# Reading a nanobody interface with an ArsR family regulator

The surface this binder covers brings together the target's N-terminal segment, a helical stretch of mixed charged and nonpolar residues, and a short helix and loop near the C-terminus. The target is an ArsR family transcriptional regulator from Subtercola vilae, possibly a single domain of it. The binder is a 118-residue nanobody, with binding loops CDR1, CDR2 and CDR3.

Target sequence: MTIPASEVIRAISASAESVSEIVRRTCLRSDEVSETLDELERVGCVSELSVNGDTLYRANRHQISTVTLFGGFPGTT

Starting nanobody: QVQLVESGGGLVQAGGSLRLSCAASRSDIIVLRIGWYRQAPGKQRELVADITSSGRTNYADSVKGRFTIARDNAKNTAYLQMNSLKPEDTAVYYCNAFIYLRGFARLWGQGTQVTVSS

All structures here are computer models, and all effects on binding are predicted from them, not measured. Numbering runs sequentially along each chain and follows no antibody scheme.

Each candidate makes replacements in the parent, the best nanobody so far, and is compared with it. Replacements carry forward only when a candidate becomes the parent.

## Candidate 1: F98T and L101A

In CDR3, Phe98 lies against target Ile3, Glu39, Leu40 and Val43, while Leu101 has no steady contact. What happens when both shrink?

Result: Predicted affinity is lower, and the complex cannot be modelled with confidence. Threonine probably underfills the largely nonpolar patch, though L101A may contribute.

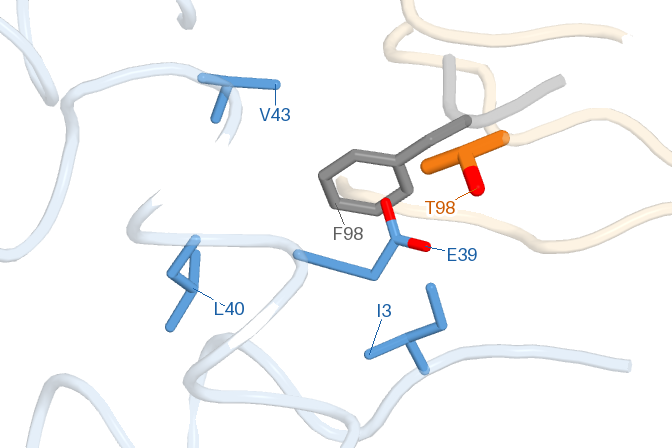
F98T beside target Ile3, Glu39, Leu40 and Val43, with the old side chain gray, the new one orange and target residues blue. Dashes in these pictures mark polar contacts in a single prediction; the description keeps to bonds found in a majority of the models.

## Candidate 2: F98Y and R102Y

Phe98 covers that same patch, and binder Arg102 has no steady partner. How does tyrosine fare at both positions?

Result: The pair is expected to hurt binding, and no reliable pose emerges. A hydroxyl may sit poorly among nonpolar neighbours, but the two replacements cannot be separated here.

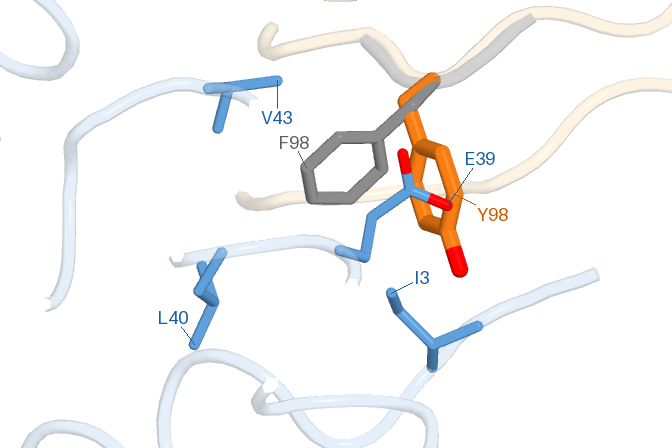
F98Y laid onto the parent's pose, with target Ile3, Glu39, Leu40 and Val43.

## Candidate 3: I30D and F98K

Ile30 in CDR1 rests against target Val67, Phe70 and Gly71. What follows when both it and Phe98, on its patch around target Val43, become charged?

Result: Computed binding goes down, and the binder's placement is uncertain. Burying charges against nonpolar groups costs them their water, a plausible penalty at either position.

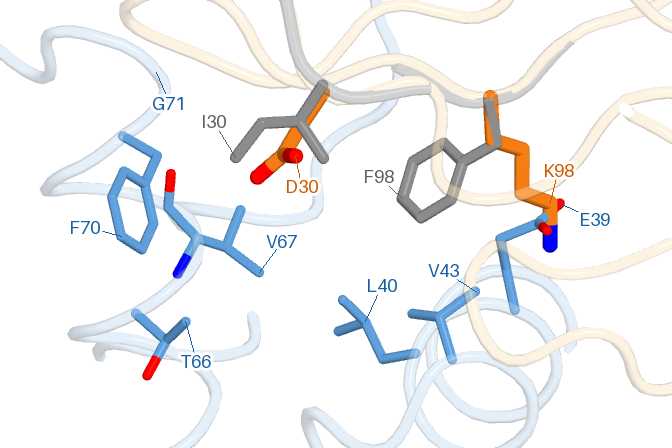
F98K and I30D laid onto the parent's pose, with target Glu39, Leu40, Val43, Val67 and Phe70.

## Candidate 4: R56S

Arg56 in CDR2 sits close to target Arg42, another positive charge. What does a small, neutral side chain do here?

Result: R56S is predicted to strengthen binding, and this candidate becomes the parent. Ser56 hydrogen-bonds to target Arg42, including through its backbone. The gain likely comes from trading repulsion for these bonds.

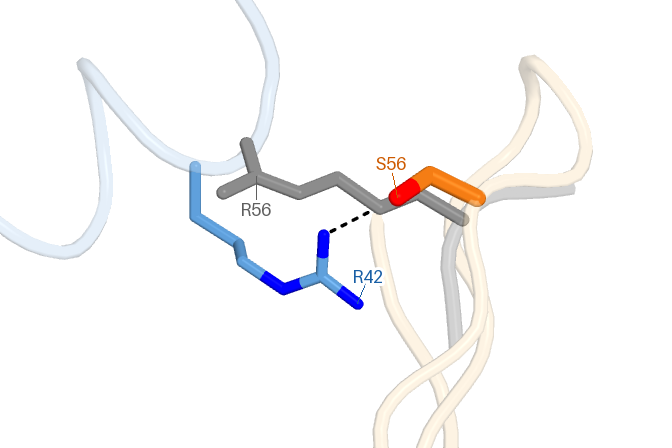
R56S beside target Arg42.

## Candidate 5: D50W and Y100G

Asp50 in CDR2 forms a salt bridge with target Arg42, and Tyr100 in CDR3 contacts target Val67, Thr68 and Gly71. What if one grows and the other loses its side chain?

Result: Predicted affinity is far lower, with no dependable pose. Tryptophan cannot form the salt bridge and glycine offers no ring for packing, so either could be responsible.

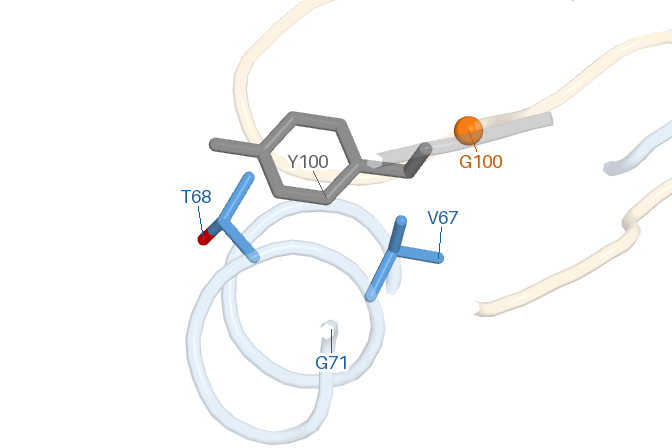
Y100G laid onto the parent's pose, with target Val67, Thr68 and Gly71.

## Candidate 6: S53R and N58R

In CDR2, Ser53 has no steady contact and Asn58 only grazes target Arg42. How do arginines fare here?

Result: The candidate scores above the parent and replaces it. Arg53 brushes target Thr77, while Arg58 lies against target Arg42 despite their like charges. Added packing may outweigh repulsion, but the contacts do not clearly explain the gain.

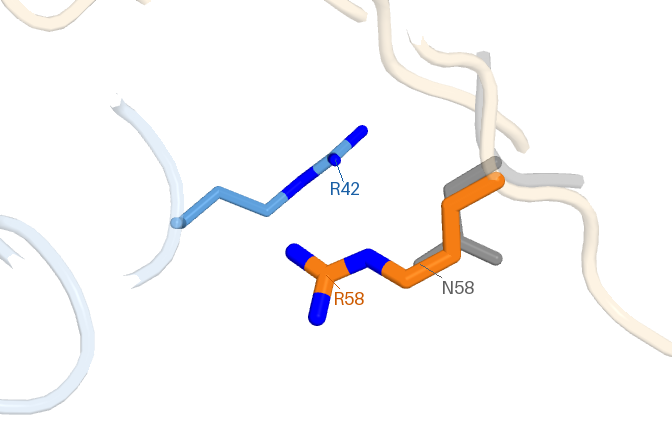
N58R beside target Arg42.

## Candidate 7: Y100H and L107M

Binder Tyr100 rests on target Val67 and Thr68, and binder Leu107 on target Met1. What do a smaller ring and a more flexible chain do?

Result: Computed binding goes down sharply. The pose shifts, His100 keeps only target Thr68, and Met107 has no steady contact. Lost nonpolar packing at either site may explain the drop.

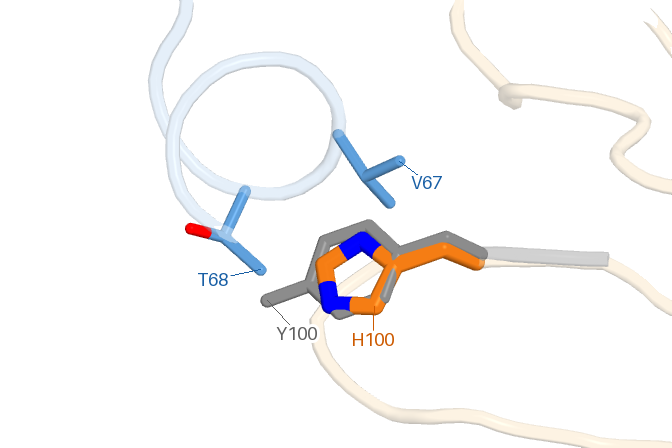
Y100H with target Val67 and Thr68.

## Candidate 8: F104Q

Phe104 in CDR3 nestles among target Ala5, Ile9, Val67 and Thr68. How does a polar amide compare?

Result: This single replacement is predicted to weaken binding greatly, leaving no trustworthy pose. The ring probably anchors the loop by covering nonpolar surface from both ends of the target chain.

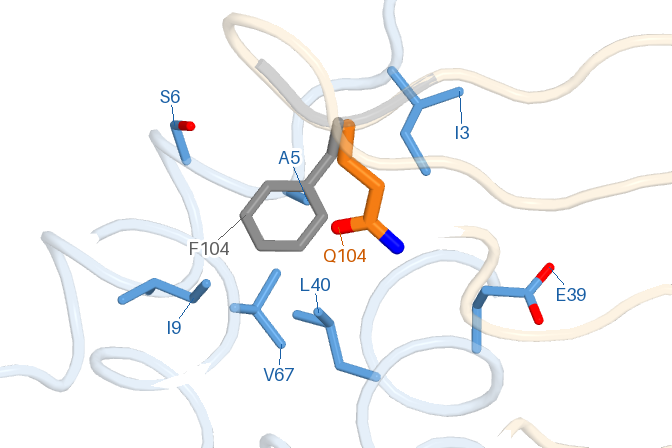
F104Q laid onto the parent's pose, with target Ile3, Ala5, Ile9, Leu40 and Val67.

## Candidate 9: I30N and A105H

In this parent, Ile30 only skims target Val67, Phe70 and Gly71, and Ala105 in CDR3 skims target Met1, Thr2 and Ile3. What do polar side chains change?

Result: Predicted affinity is higher, making this the new parent. Asn30 hydrogen-bonds to the backbone of target Val67 and leans on Phe70. His105 meets target Met1 and Thr2, hydrogen-bonding to the latter. Together these gains apparently outweigh the lost contacts of binder Tyr100 with target Val67 and binder Arg106 with target Ile3.

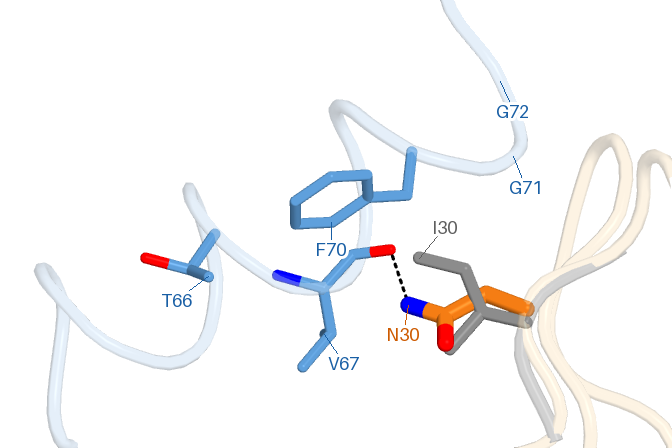
I30N with target Thr66, Val67, Phe70, Gly71 and Gly72.

## Candidate 10: F98Y

Binder Phe98 still contacts target Ile3, Glu39, Leu40 and Val43. What does an added hydroxyl do on its own?

Result: The candidate scores far below the parent. Tyr98 loses target Leu40 but keeps the other contacts. The hydroxyl may keep the ring from seating fully, suggesting a close fit for phenylalanine.

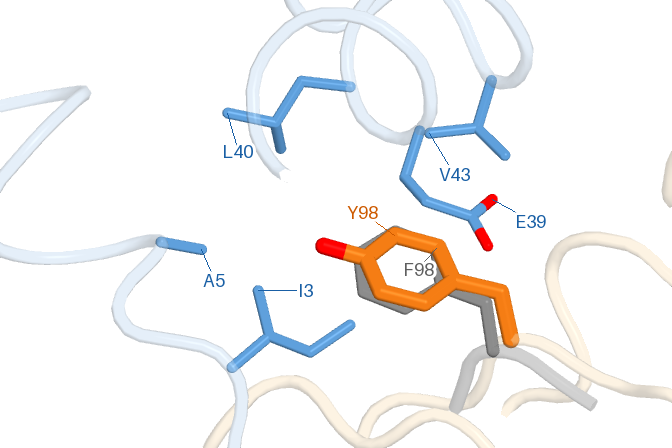
F98Y with target Ile3, Ala5, Glu39, Leu40 and Val43.

## Candidate 11: S56D and G103D

Binder Ser56 hydrogen-bonds to target Arg42, and Gly103 in CDR3 has no steady contact. What is the effect of aspartate at both?

Result: The pair is expected to help binding and passes into the new parent. Asp56 keeps the backbone hydrogen bond and forms a salt bridge with target Arg42. Asp103 hydrogen-bonds to target Ser6, and binder Arg106 regains target Ile3. Charge pairing is a plausible cause, though neither replacement is tested alone.

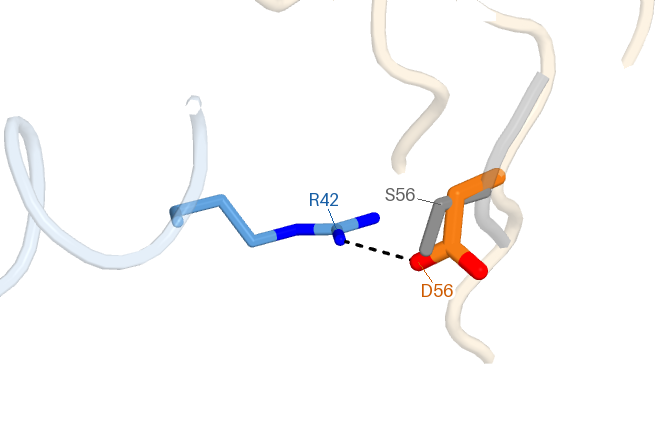
S56D beside target Arg42.

## Candidate 12: Y100F

Binder Tyr100 now lies against target Thr68 and Gly71. What happens without its hydroxyl?

Result: Predicted affinity is about the same, so the parent stays. Phe100 keeps target Thr68 and loses Gly71, suggesting that the hydroxyl adds little.

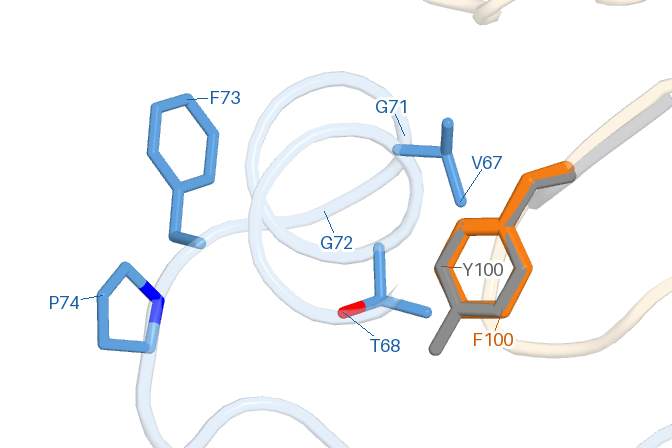
Y100F with target Val67, Thr68, Gly71 and Phe73.

## Candidate 13: I29A and L101F

Ile29 in CDR1 grazes target Phe70, and binder Leu101 grazes target Gly71. What if the first shrinks and the second grows?

Result: Computed binding is essentially unchanged, and the parent is retained. Ala29 brushes target Gly71 and Gly72, while Phe101 finds no steady partner. Both positions seem peripheral.

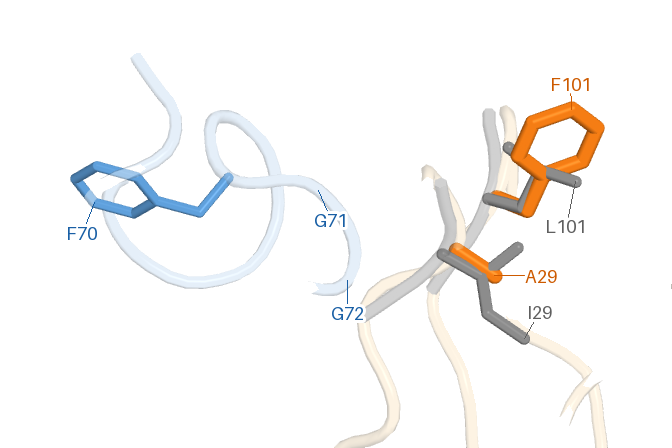
I29A and L101F with target Phe70, Gly71 and Gly72.

## Candidate 14: L32W and R33G

In CDR1, Leu32 contacts target Val43 and Val67, while Arg33 forms a salt bridge with target Glu39 and lies along Arg42. How does redistributing their bulk play out?

Result: The pair is expected to hurt binding severely, and the model settles on no reliable arrangement. Tryptophan may crowd the valines, and glycine removes the salt bridge; their shares are unknown.

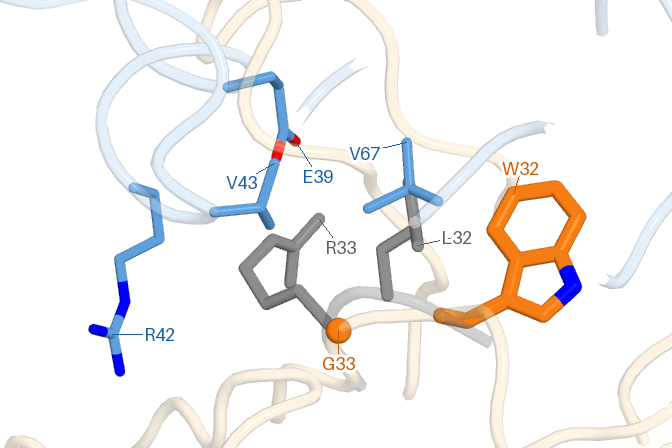
L32W and R33G laid onto the parent's pose, with target Glu39, Arg42, Val43 and Val67.

## Candidate 15: R53I and H105F

Binder Arg53 now lightly touches target Phe70, and binder His105 rests on and hydrogen-bonds to target Thr2. What do nonpolar replacements do?

Result: Predicted affinity is much lower. The pose shifts, Ile53 has no steady contact, and Phe105 moves to target Glu39, Val43 and Leu69. Binder Asn30, Leu32 and Arg33 lose their packing against target Phe70, Val43 and Arg42, respectively. The new ring may favor a poorer arrangement, though R53I could contribute.

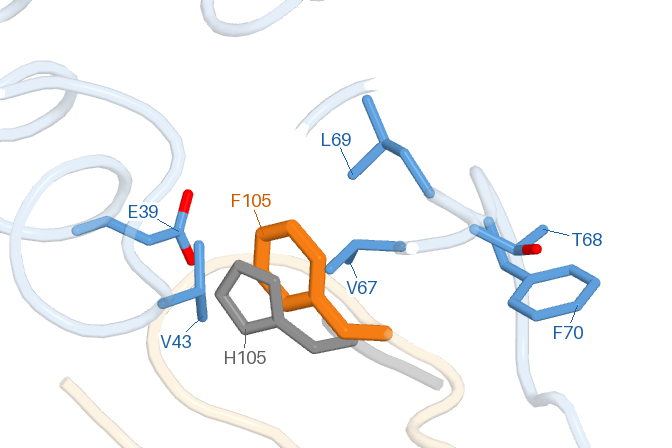
H105F with the parent laid onto the new pose, showing target Glu39, Val43, Val67 and Leu69.

## Candidate 16: D50E and R102V

Binder Asp50 pairs with target Arg42, and binder Arg102 just reaches target Gly71. What comes of a longer acid and a short nonpolar side chain?

Result: The candidate scores far below the parent. Glu50 keeps the salt bridge and Val102 has no steady contact. Target Arg42 loses its packing with binder Arg33 and Thr52, and its hydrogen bond to the Asp56 backbone. The longer acid may displace Arg42, although R102V is not ruled out.

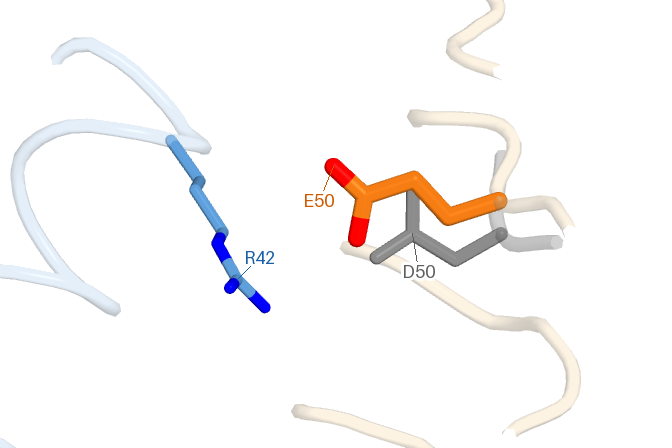
D50E beside target Arg42.

## Candidate 17: F104D

Binder Phe104 contacts target Ala5, Ile9, Val67 and Thr68, and shares a backbone hydrogen bond with target Ile3. How does a small acid fare?

Result: Computed binding goes down steeply, and no pose is dependable. As with glutamine, a polar group probably cannot substitute for the ring on this nonpolar surface.

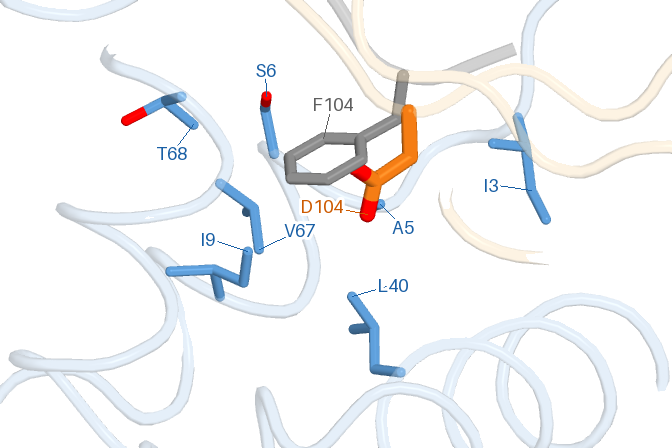
F104D laid onto the parent's pose, with target Ile3, Ala5, Ile9, Val67 and Thr68.

## The best design

Candidate 11 is best overall, scoring far above the starting nanobody with a confidently modelled interface. Relative to the start, it carries I30N, S53R, R56D (by way of serine), N58R, G103D and A105H.

Final nanobody: QVQLVESGGGLVQAGGSLRLSCAASRSDINVLRIGWYRQAPGKQRELVADITRSGDTRYADSVKGRFTIARDNAKNTAYLQMNSLKPEDTAVYYCNAFIYLRDFHRLWGQGTQVTVSS

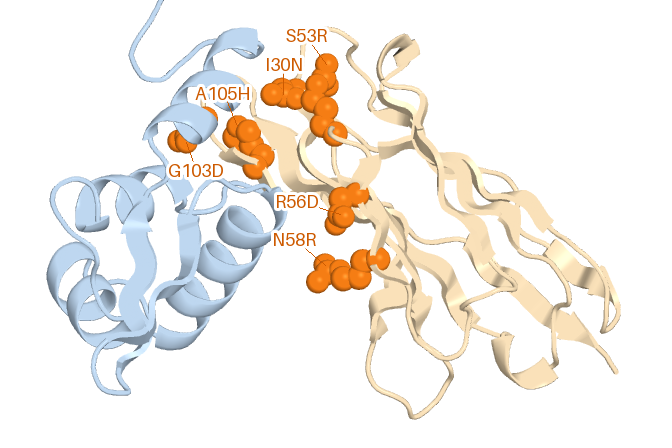
The final complex, with the target pale blue, the binder pale orange and side chains that differ from the start as orange spheres.

## What this target wants

The predictions favor a nonpolar core: binder Phe98 against target Ile3, Leu40 and Val43, and binder Phe104 against target Ala5, Ile9 and Val67. Leu32 adds contact with the target's valines, and binder position 100 accepts tyrosine or phenylalanine.

Around that core, they favor matched charges. Binder Asp50 and Asp56 pair with target Arg42, while binder Arg33 and Arg106 pair with target Glu39. Like charge near Arg42 is disfavored at binder position 56 but tolerated at 58. At the edges, binder Asn30, Asp103 and His105 supply hydrogen bonds to target Val67, Ser6 and Thr2, though each arrives with another replacement.

The clearest things to avoid are a hydroxyl on Phe98 and polar or charged side chains at 104. Paired replacements also caution against larger residues at 32 or 50, losing Arg33, glycine or histidine at 100, and phenylalanine at 105.